Side-chain swaps in a minibinder against a Nevskiaceae DUF4404 family protein

The starting design is a 76-residue minibinder that lays two helices against a helical face of its target, a DUF4404 family protein from Nevskiaceae. Every complex described here is a computed model, and every binding outcome is a prediction drawn from such models, not a measurement.

Target sequence: MDRQRLHQDLTELRQELEGLPTDAEARQRLLALIRRIETRLDVPSAAESRESLVGGIDEAIAEFEVEHPRAALLLQRIVHTLSSMGI

Starting binder sequence: SIKSIIRKLKRILKRIRRRLRILRRKLKEDPGSEPYQEFYELSKQQYRWLKRQLRRQERKLRGEGEGDDEDEEEDD

Predicted starting complex, target first:
Amino acid sequence: MDRQRLHQDLTELRQELEGLPTDAEARQRLLALIRRIETRLDVPSAAESRESLVGGIDEAIAEFEVEHPRAALLLQRIVHTLSSMGI
Amino acid sequence: SIKSIIRKLKRILKRIRRRLRILRRKLKEDPGSEPYQEFYELSKQQYRWLKRQLRRQERKLRGEGEGDDEDEEEDD
Repeated sequence: MDRQRLHQDLTELRQELEGLPTDAEARQRLLALIRRIETRLDVPSAAESRESLVGGIDEAIAEFEVEHPRAALLLQRIVHTLSSMGI
Repeated sequence: SIKSIIRKLKRILKRIRRRLRILRRKLKEDPGSEPYQEFYELSKQQYRWLKRQLRRQERKLRGEGEGDDEDEEEDD
């Protein structure tokens, strides 16, 4: 199921983040982004728009795509799954 | 606002176009990379999806009432 796959990708992203040598601000931004995604999944009428959330994910992809391509790929999988769910 | 959403979508689409160029170069250098192939394919799919969302928002901004979904697809 898409929700189950999404939770797996988020778990992998959290694990990847714990192992990445990145600065504290980038780590905090990614953790906050993960919480935003989880909130969208748990609260269907969340105040944040789809476009705002997708934009945040895309910014994170751009931030990590050169130095941390595995994290960037996981984020791309996540936004793809969100799109397929209509979220 | 609708205009704010349109600006955000256009910015994201521009970044994705650049990302696709970068990934294409990476795949030329390493054609067998399954991670880069997946990244490239998913990025293309995201581009198409966001392009459709942009077209929908642009119709809303102009207030066109003829078939709200008249161009929901960019199949051509």

The binder's first helix runs along an acidic stretch of the target. Its Ile5 and Lys8 rest on target Glu51, and its Ile12 covers target Val54, Gly55 and Asp58. Binder Arg15 and Arg19 both form salt bridges to Asp58, and Arg19 also reaches target Glu65.

The second helix supplies much of the nonpolar contact. Binder Phe39 sits among target Ile61, Glu65, Ala72, Leu73 and Gln76, while binder Tyr36 leans on target Pro69. Binder Glu38, Leu42, Gln46 and Trp49 continue the interface along this helix. Hydrogen bonds join binder Ser43, Gln45 and Gln46 to target Gln76, His80 and Ser83, respectively. All swaps are in the binder, and each variant is built from and compared with the parent, the best design up to that point.

1. R19E, in the first helix, is strongly disfavored by the calculation. In the parent, binder Arg19 lies against target Ile61 and forms salt bridges with target Asp58 and Glu65. Glutamate would bring a negative charge to those carboxylates, so attraction probably turns into repulsion. The variant has no reliable placement on the target, which leaves this an inference from the old contacts. The starting design remains the parent.

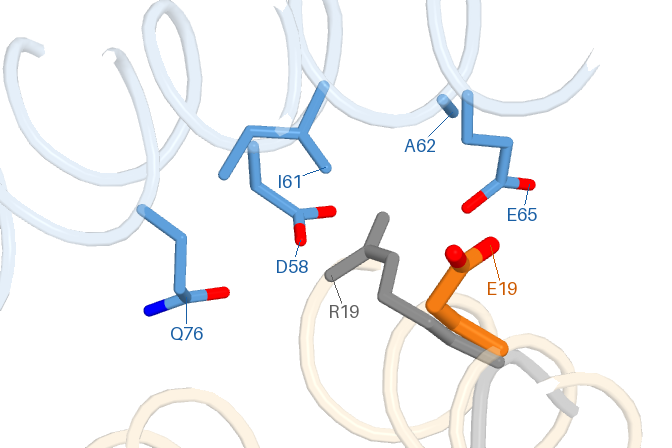
R19E with the variant overlaid on the parent's pose, showing the old side chain in gray, the new one in orange, and target Asp58, Ile61, Glu65 and their neighbors in blue. Here and below, any dashes link polar atoms that lie close in one sampled model; the description keeps to bonds found in a majority of the models.

2. L42K and Q53F, both in the second helix, together reduce predicted binding sharply. Binder Leu42 nestles against target Gln76, Arg77 and His80, whereas binder Gln53 only grazes target Arg50. Lysine at 42 would replace a compact hydrophobic group with a positive charge near Arg77, a plausible source of trouble. However, the modeled complex is too uncertain to show new contacts, and the two swaps cannot be separated. Neither is kept.

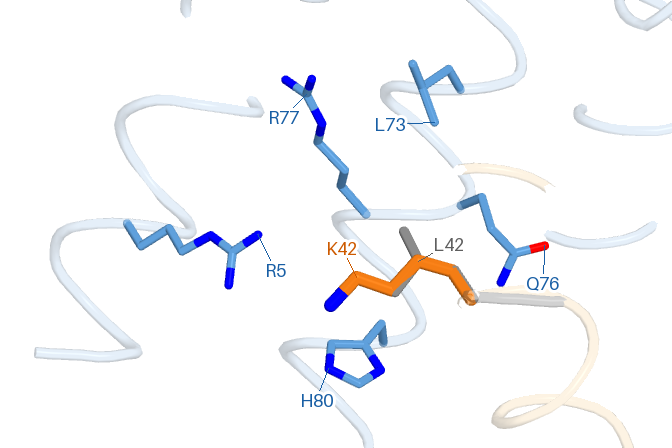
L42K overlaid on the parent's pose, near target Leu73, Gln76, Arg77 and His80.

3. The variant carrying E38Q and L42I ranks far worse than the parent. Binder Glu38, one turn before Leu42, touches target Leu73 and forms a salt bridge with target Arg77. Glutamine keeps roughly that shape without the charge, and isoleucine moves the branch at 42 closer to the backbone. Both swaps look conservative, yet the calculation finds no dependable binding arrangement. Lost charge pairing, altered shape or both could be responsible, and the parent stays.

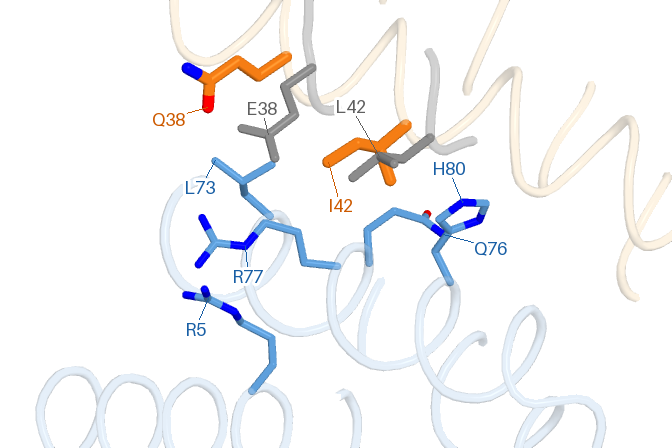
E38Q and L42I beside target Leu73, Gln76, Arg77 and His80.

4. Q46N is expected to hurt binding greatly. From the second helix, binder Gln46 contacts target Val79 and hydrogen-bonds to target Ser83. Asparagine offers the same amide on a side chain one methylene shorter, which suggests that reach matters here. The variant cannot be positioned with confidence, so its contacts are unknown. Gln46 is retained.

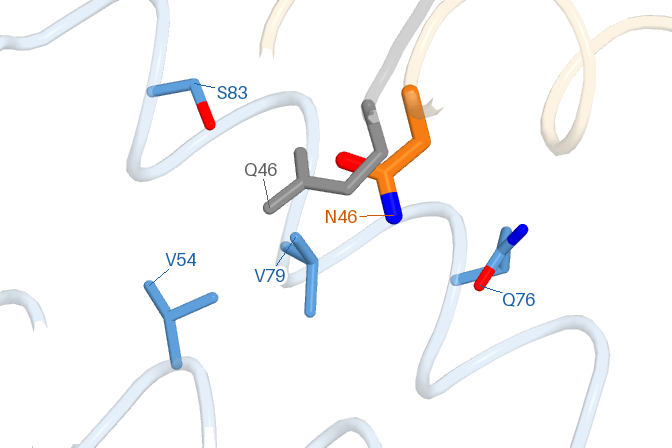
Q46N with target Val54, Gln76, Val79 and Ser83.

5. With L42F, predicted binding is much reduced. The ring keeps leucine's contacts with target Gln76, Arg77 and His80 and adds target Leu73, but the binder shifts. Binder Arg19 gains a hydrogen bond to target Gln76, binder Tyr36 gains one to the backbone of target Val66, and binder Pro35 meets target Pro69. Meanwhile, binder Ile5 leaves target Glu51, and binder Ile12 loses target Gly55 and Asp58. The larger side chain seems to be accommodated at the expense of the first helix, and the added contacts do not compensate. The swap is dropped.

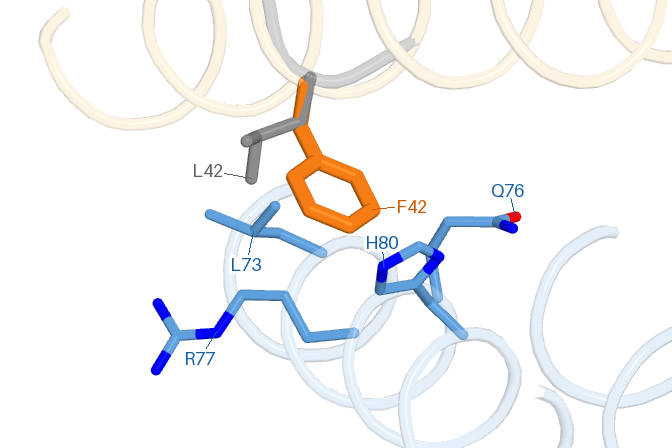
L42F with the parent overlaid on the variant's pose, among target Leu73, Gln76, Arg77 and His80.

6. K8L, in the first helix, is favored by the calculation. Binder Lys8 lies against target Glu51 without a modeled salt bridge, and Leu8 touches the same residue, so the contacts alone do not explain the gain. Leucine may cover the nonpolar stem of the glutamate better, or may help stabilize the helix. A lysine beside an acidic residue is not necessarily making good use of its charge. This variant becomes the parent.

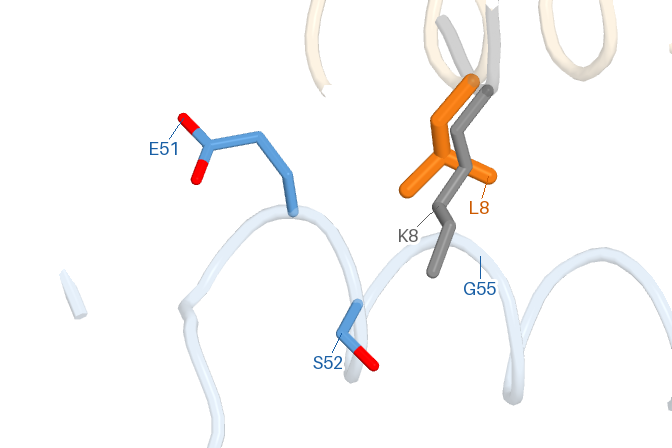
K8L next to target Glu51, Ser52 and Gly55.

7. Q46N, now made on the Leu8 parent, ranks far worse. This time the model can be read. Binder Asn46 only brushes target Gln76 and Val79, giving up glutamine's closer fit against Val79 and its hydrogen bond to target Ser83. On the other helix, binder Ile12 loses target Val54. These changes are consistent with a side chain too short to fill its place, and the swap is not kept.

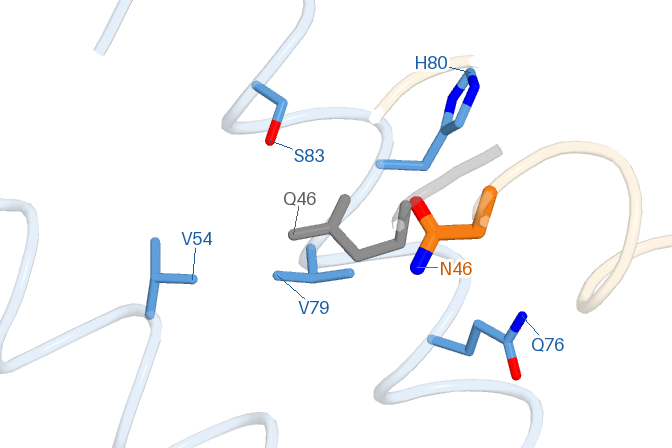
Q46N facing target Val54, Gln76, Val79, His80 and Ser83.

8. I16K, in the first helix, lowers predicted binding by a wide margin. Binder Ile16 hardly reaches target Asp58, while Lys16 lies against it, forms a salt bridge with it and hydrogen-bonds to target Gln76. These apparent gains do not account for the outcome. Possibly isoleucine supports the packing between the binder's helices, or another positive charge is costly where binder Arg15 and Arg19 already engage Asp58. The parent keeps Ile16.

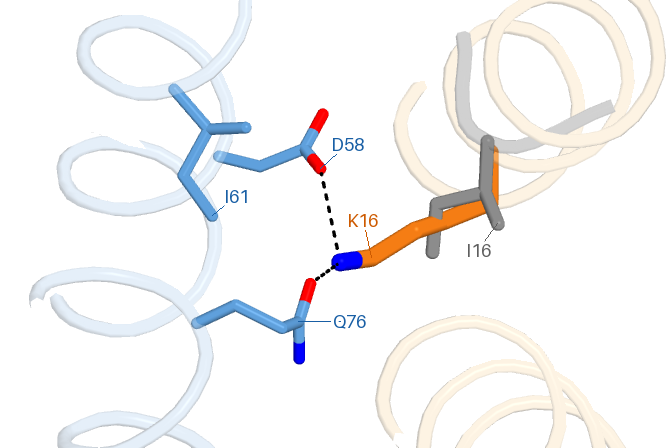
I16K near target Asp58, Ile61 and Gln76.

9. E38Y is heavily disfavored. Tyrosine might in principle cover target Leu73, as binder Glu38 does, but it cannot reproduce the salt bridge to target Arg77. No trustworthy pose emerges for the variant. A need for negative charge here would fit both this result and the earlier variant containing E38Q, although the bulk of the ring may also matter. Glu38 stays.

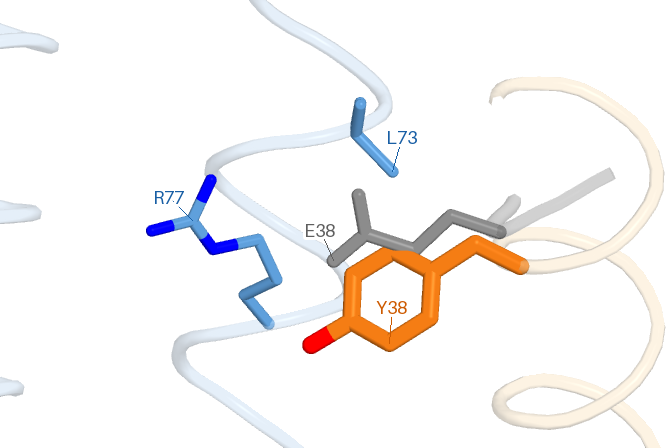
E38Y alongside target Leu73 and Arg77.

10. I5Y, near the start of the first helix, is expected to hurt considerably. Both isoleucine and tyrosine rest on target Glu51, and the differences appear farther along: binder Arg15 picks up target Ala62, while binder Ile12 loses target Val54. The ring may nudge the helix away from a useful hydrophobic contact, though such small changes are a thin explanation for so large an effect. The parent is unchanged.

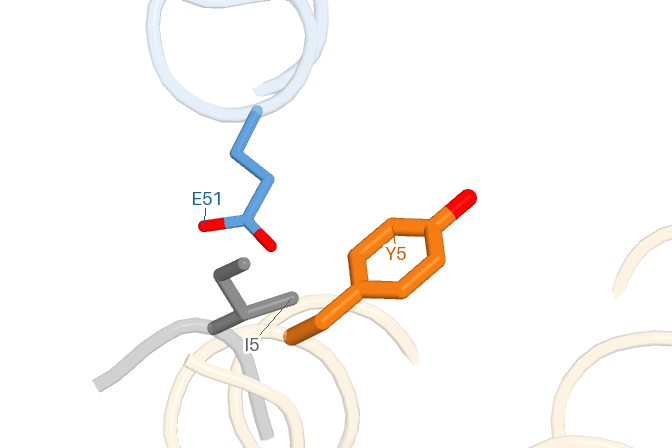
I5Y beside target Glu51.

11. Combining I12V and Q46T gives a variant that ranks much worse. Binder Val12 keeps target Asp58 but no longer reaches target Val54 or Gly55. Binder Thr46 hydrogen-bonds to target Gln76 in place of glutamine's contacts with target Val79 and Ser83. In addition, binder Leu42 loses target His80, and binder Ser43 loses its hydrogen bond to Gln76. Shortening a side chain on each helix appears to loosen the interface, but the share due to each swap is unknown. Both are discarded.

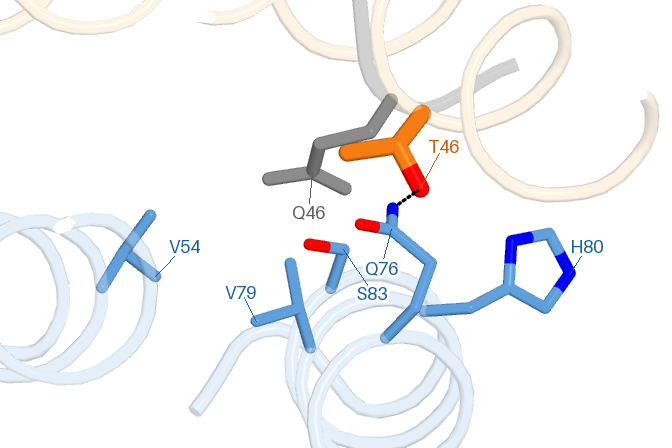
Q46T with target Val54, Gln76, Val79, His80 and Ser83.

12. W49H and Q53R, a turn apart on the second helix, together improve predicted binding. In the parent, binder Trp49 leans on target Ser83 and binder Gln53 scarcely meets target Arg50. His49 makes only slight contact with Ser83, but Arg53 lies along Arg50 and forms a salt bridge with target Glu51. That new pairing may outweigh the cost of bringing two arginines close together. Neither swap is tested alone, so the credit belongs to the pair, and both join Leu8 in the new parent.

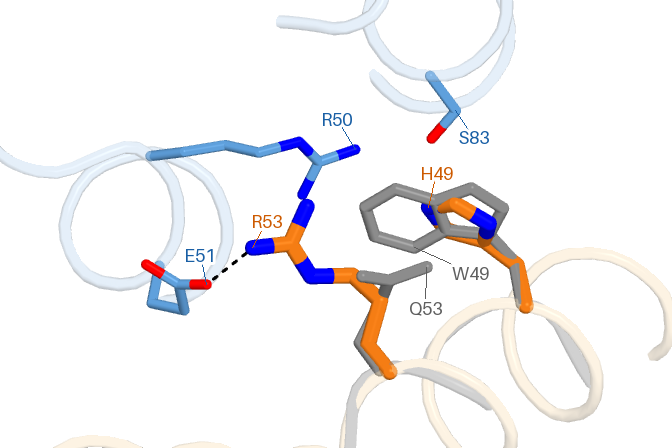
W49H and Q53R near target Arg50, Glu51 and Ser83.

13. The variant with I16T and E72D ranks worse. Binder Thr16, like isoleucine, only skims target Asp58, and binder position 72 lies in a loop with no persistent target contact in either form. Elsewhere, binder Arg53 settles against target Glu51, but binder Leu9 loses its contact with that residue and binder Arg19 loses a hydrogen bond to the backbone of Asp58. Taken with I16K, this hints that a hydrophobic residue at 16 helps position the first helix, though an effect of E72D cannot be excluded. Neither swap is carried forward.

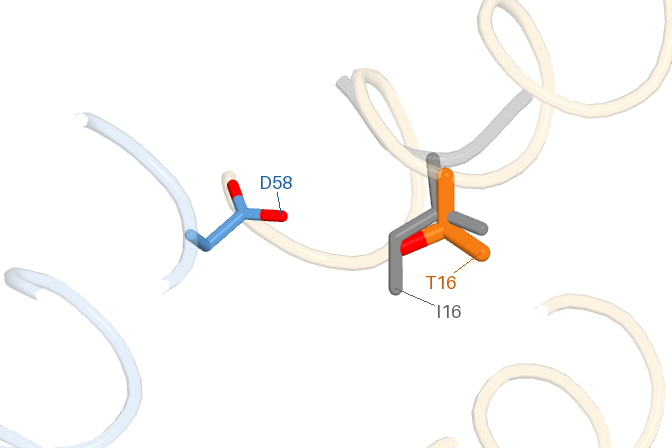
I16T next to target Asp58.

14. I5F together with E38Y is strongly disfavored by the calculation. The swaps put a ring where binder Ile5 meets target Glu51 and remove the binder carboxylate that pairs with target Arg77. The resulting complex is too uncertain to interpret. E38Y alone is very costly on an earlier parent and could be enough to explain this result, so little can be concluded about Phe5. The parent stands.

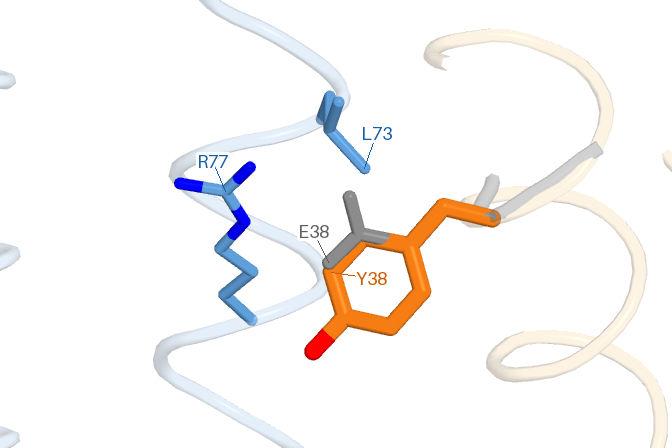
E38Y overlaid on the parent's pose, with target Leu73 and Arg77.

15. Q46N, on the parent carrying Leu8, His49 and Arg53, greatly reduces predicted binding. Here binder Gln46 touches target Val79 without a hydrogen bond to target Ser83, and Asn46 also touches Val79. The visible loss is distant, between binder Tyr36 and target Pro69, so the local contacts do not explain the penalty. The Ser83 hydrogen bond therefore cannot be the whole reason that glutamine is preferred. Its greater length or higher helix propensity would fit the results on every parent. Gln46 is kept.

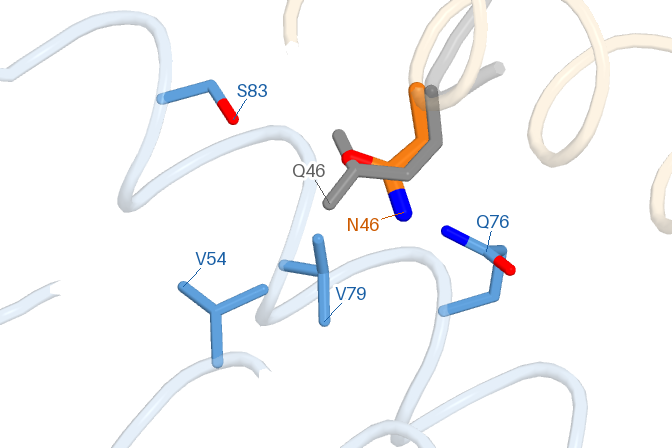
Q46N among target Val54, Gln76, Val79 and Ser83.

16. P35L, at the beginning of the second helix, is expected to help. Binder Pro35 makes only glancing contact with target Leu73, whereas Leu35 rests against target Pro69 and Arg70. The longer nonpolar side chain probably extends the patch already covered by binder Tyr36 and Phe39, and removing proline may also change how the helix begins. The swap is carried forward.

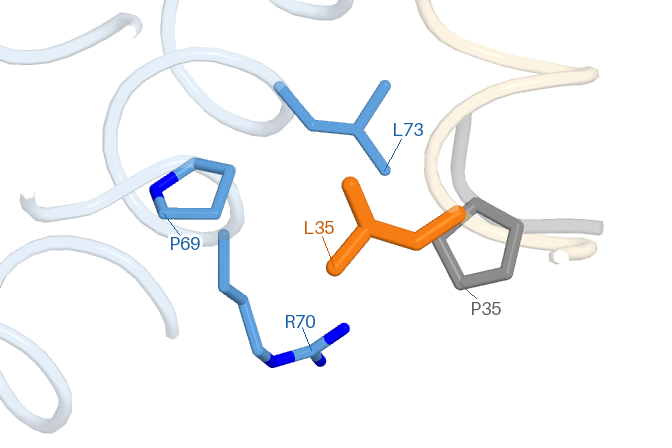
P35L beside target Pro69, Arg70 and Leu73.

The best design overall is this last variant, which carries K8L, P35L, W49H and Q53R. It ranks far better than the starting design, and its interface is modeled with confidence.

Final binder sequence: SIKSIIRLLKRILKRIRRRLRILRRKLKEDPGSELYQEFYELSKQQYRHLKRRLRRQERKLRGEGEGDDEDEEEDD

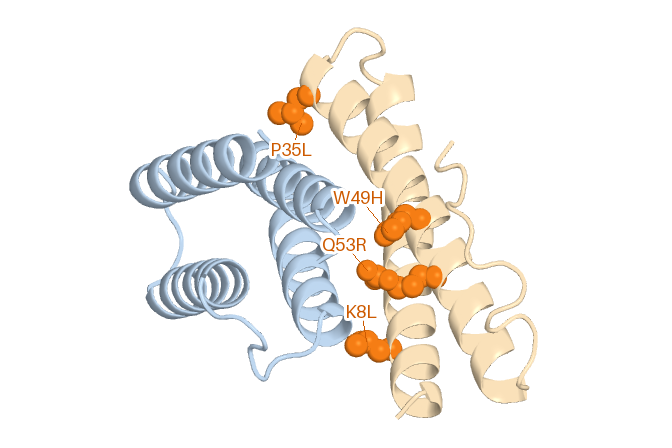
The whole final complex, with the target in pale blue, the binder in pale orange and the side chains that differ from the start as orange spheres.

Against this target, the predictions favor a snug nonpolar center bordered by matched charges. In the models, binder Phe39 occupies the surface around target Ile61, Ala72 and Leu73, and binder Ser43 hydrogen-bonds to target Gln76, although neither position is varied. Leucine suits binder position 42, against target Gln76, Arg77 and His80, and glutamine is consistently preferred at 46, over target Val79. Binder Ile12 holds the first helix against target Val54 and Gly55. For charge, the favored design has Arg15 and Arg19 facing the target's acidic patch of Asp58 and Glu65, and Glu38 facing target Arg77.

At the edges, the predictions favor leucine at binder position 8, beside target Glu51, and at 35, against target Pro69 and Arg70. They also favor binder His49 and Arg53 as a pair, with the arginine reaching Glu51. They disfavor reversing the charge at binder position 19, placing tyrosine at 5 or 38 or phenylalanine at 42, shortening Gln46, and replacing Ile16 with lysine or, less certainly, threonine. Extra contacts alone do not ensure better predicted binding, and the favored swaps all adjust the rim of the interface while leaving its center in place.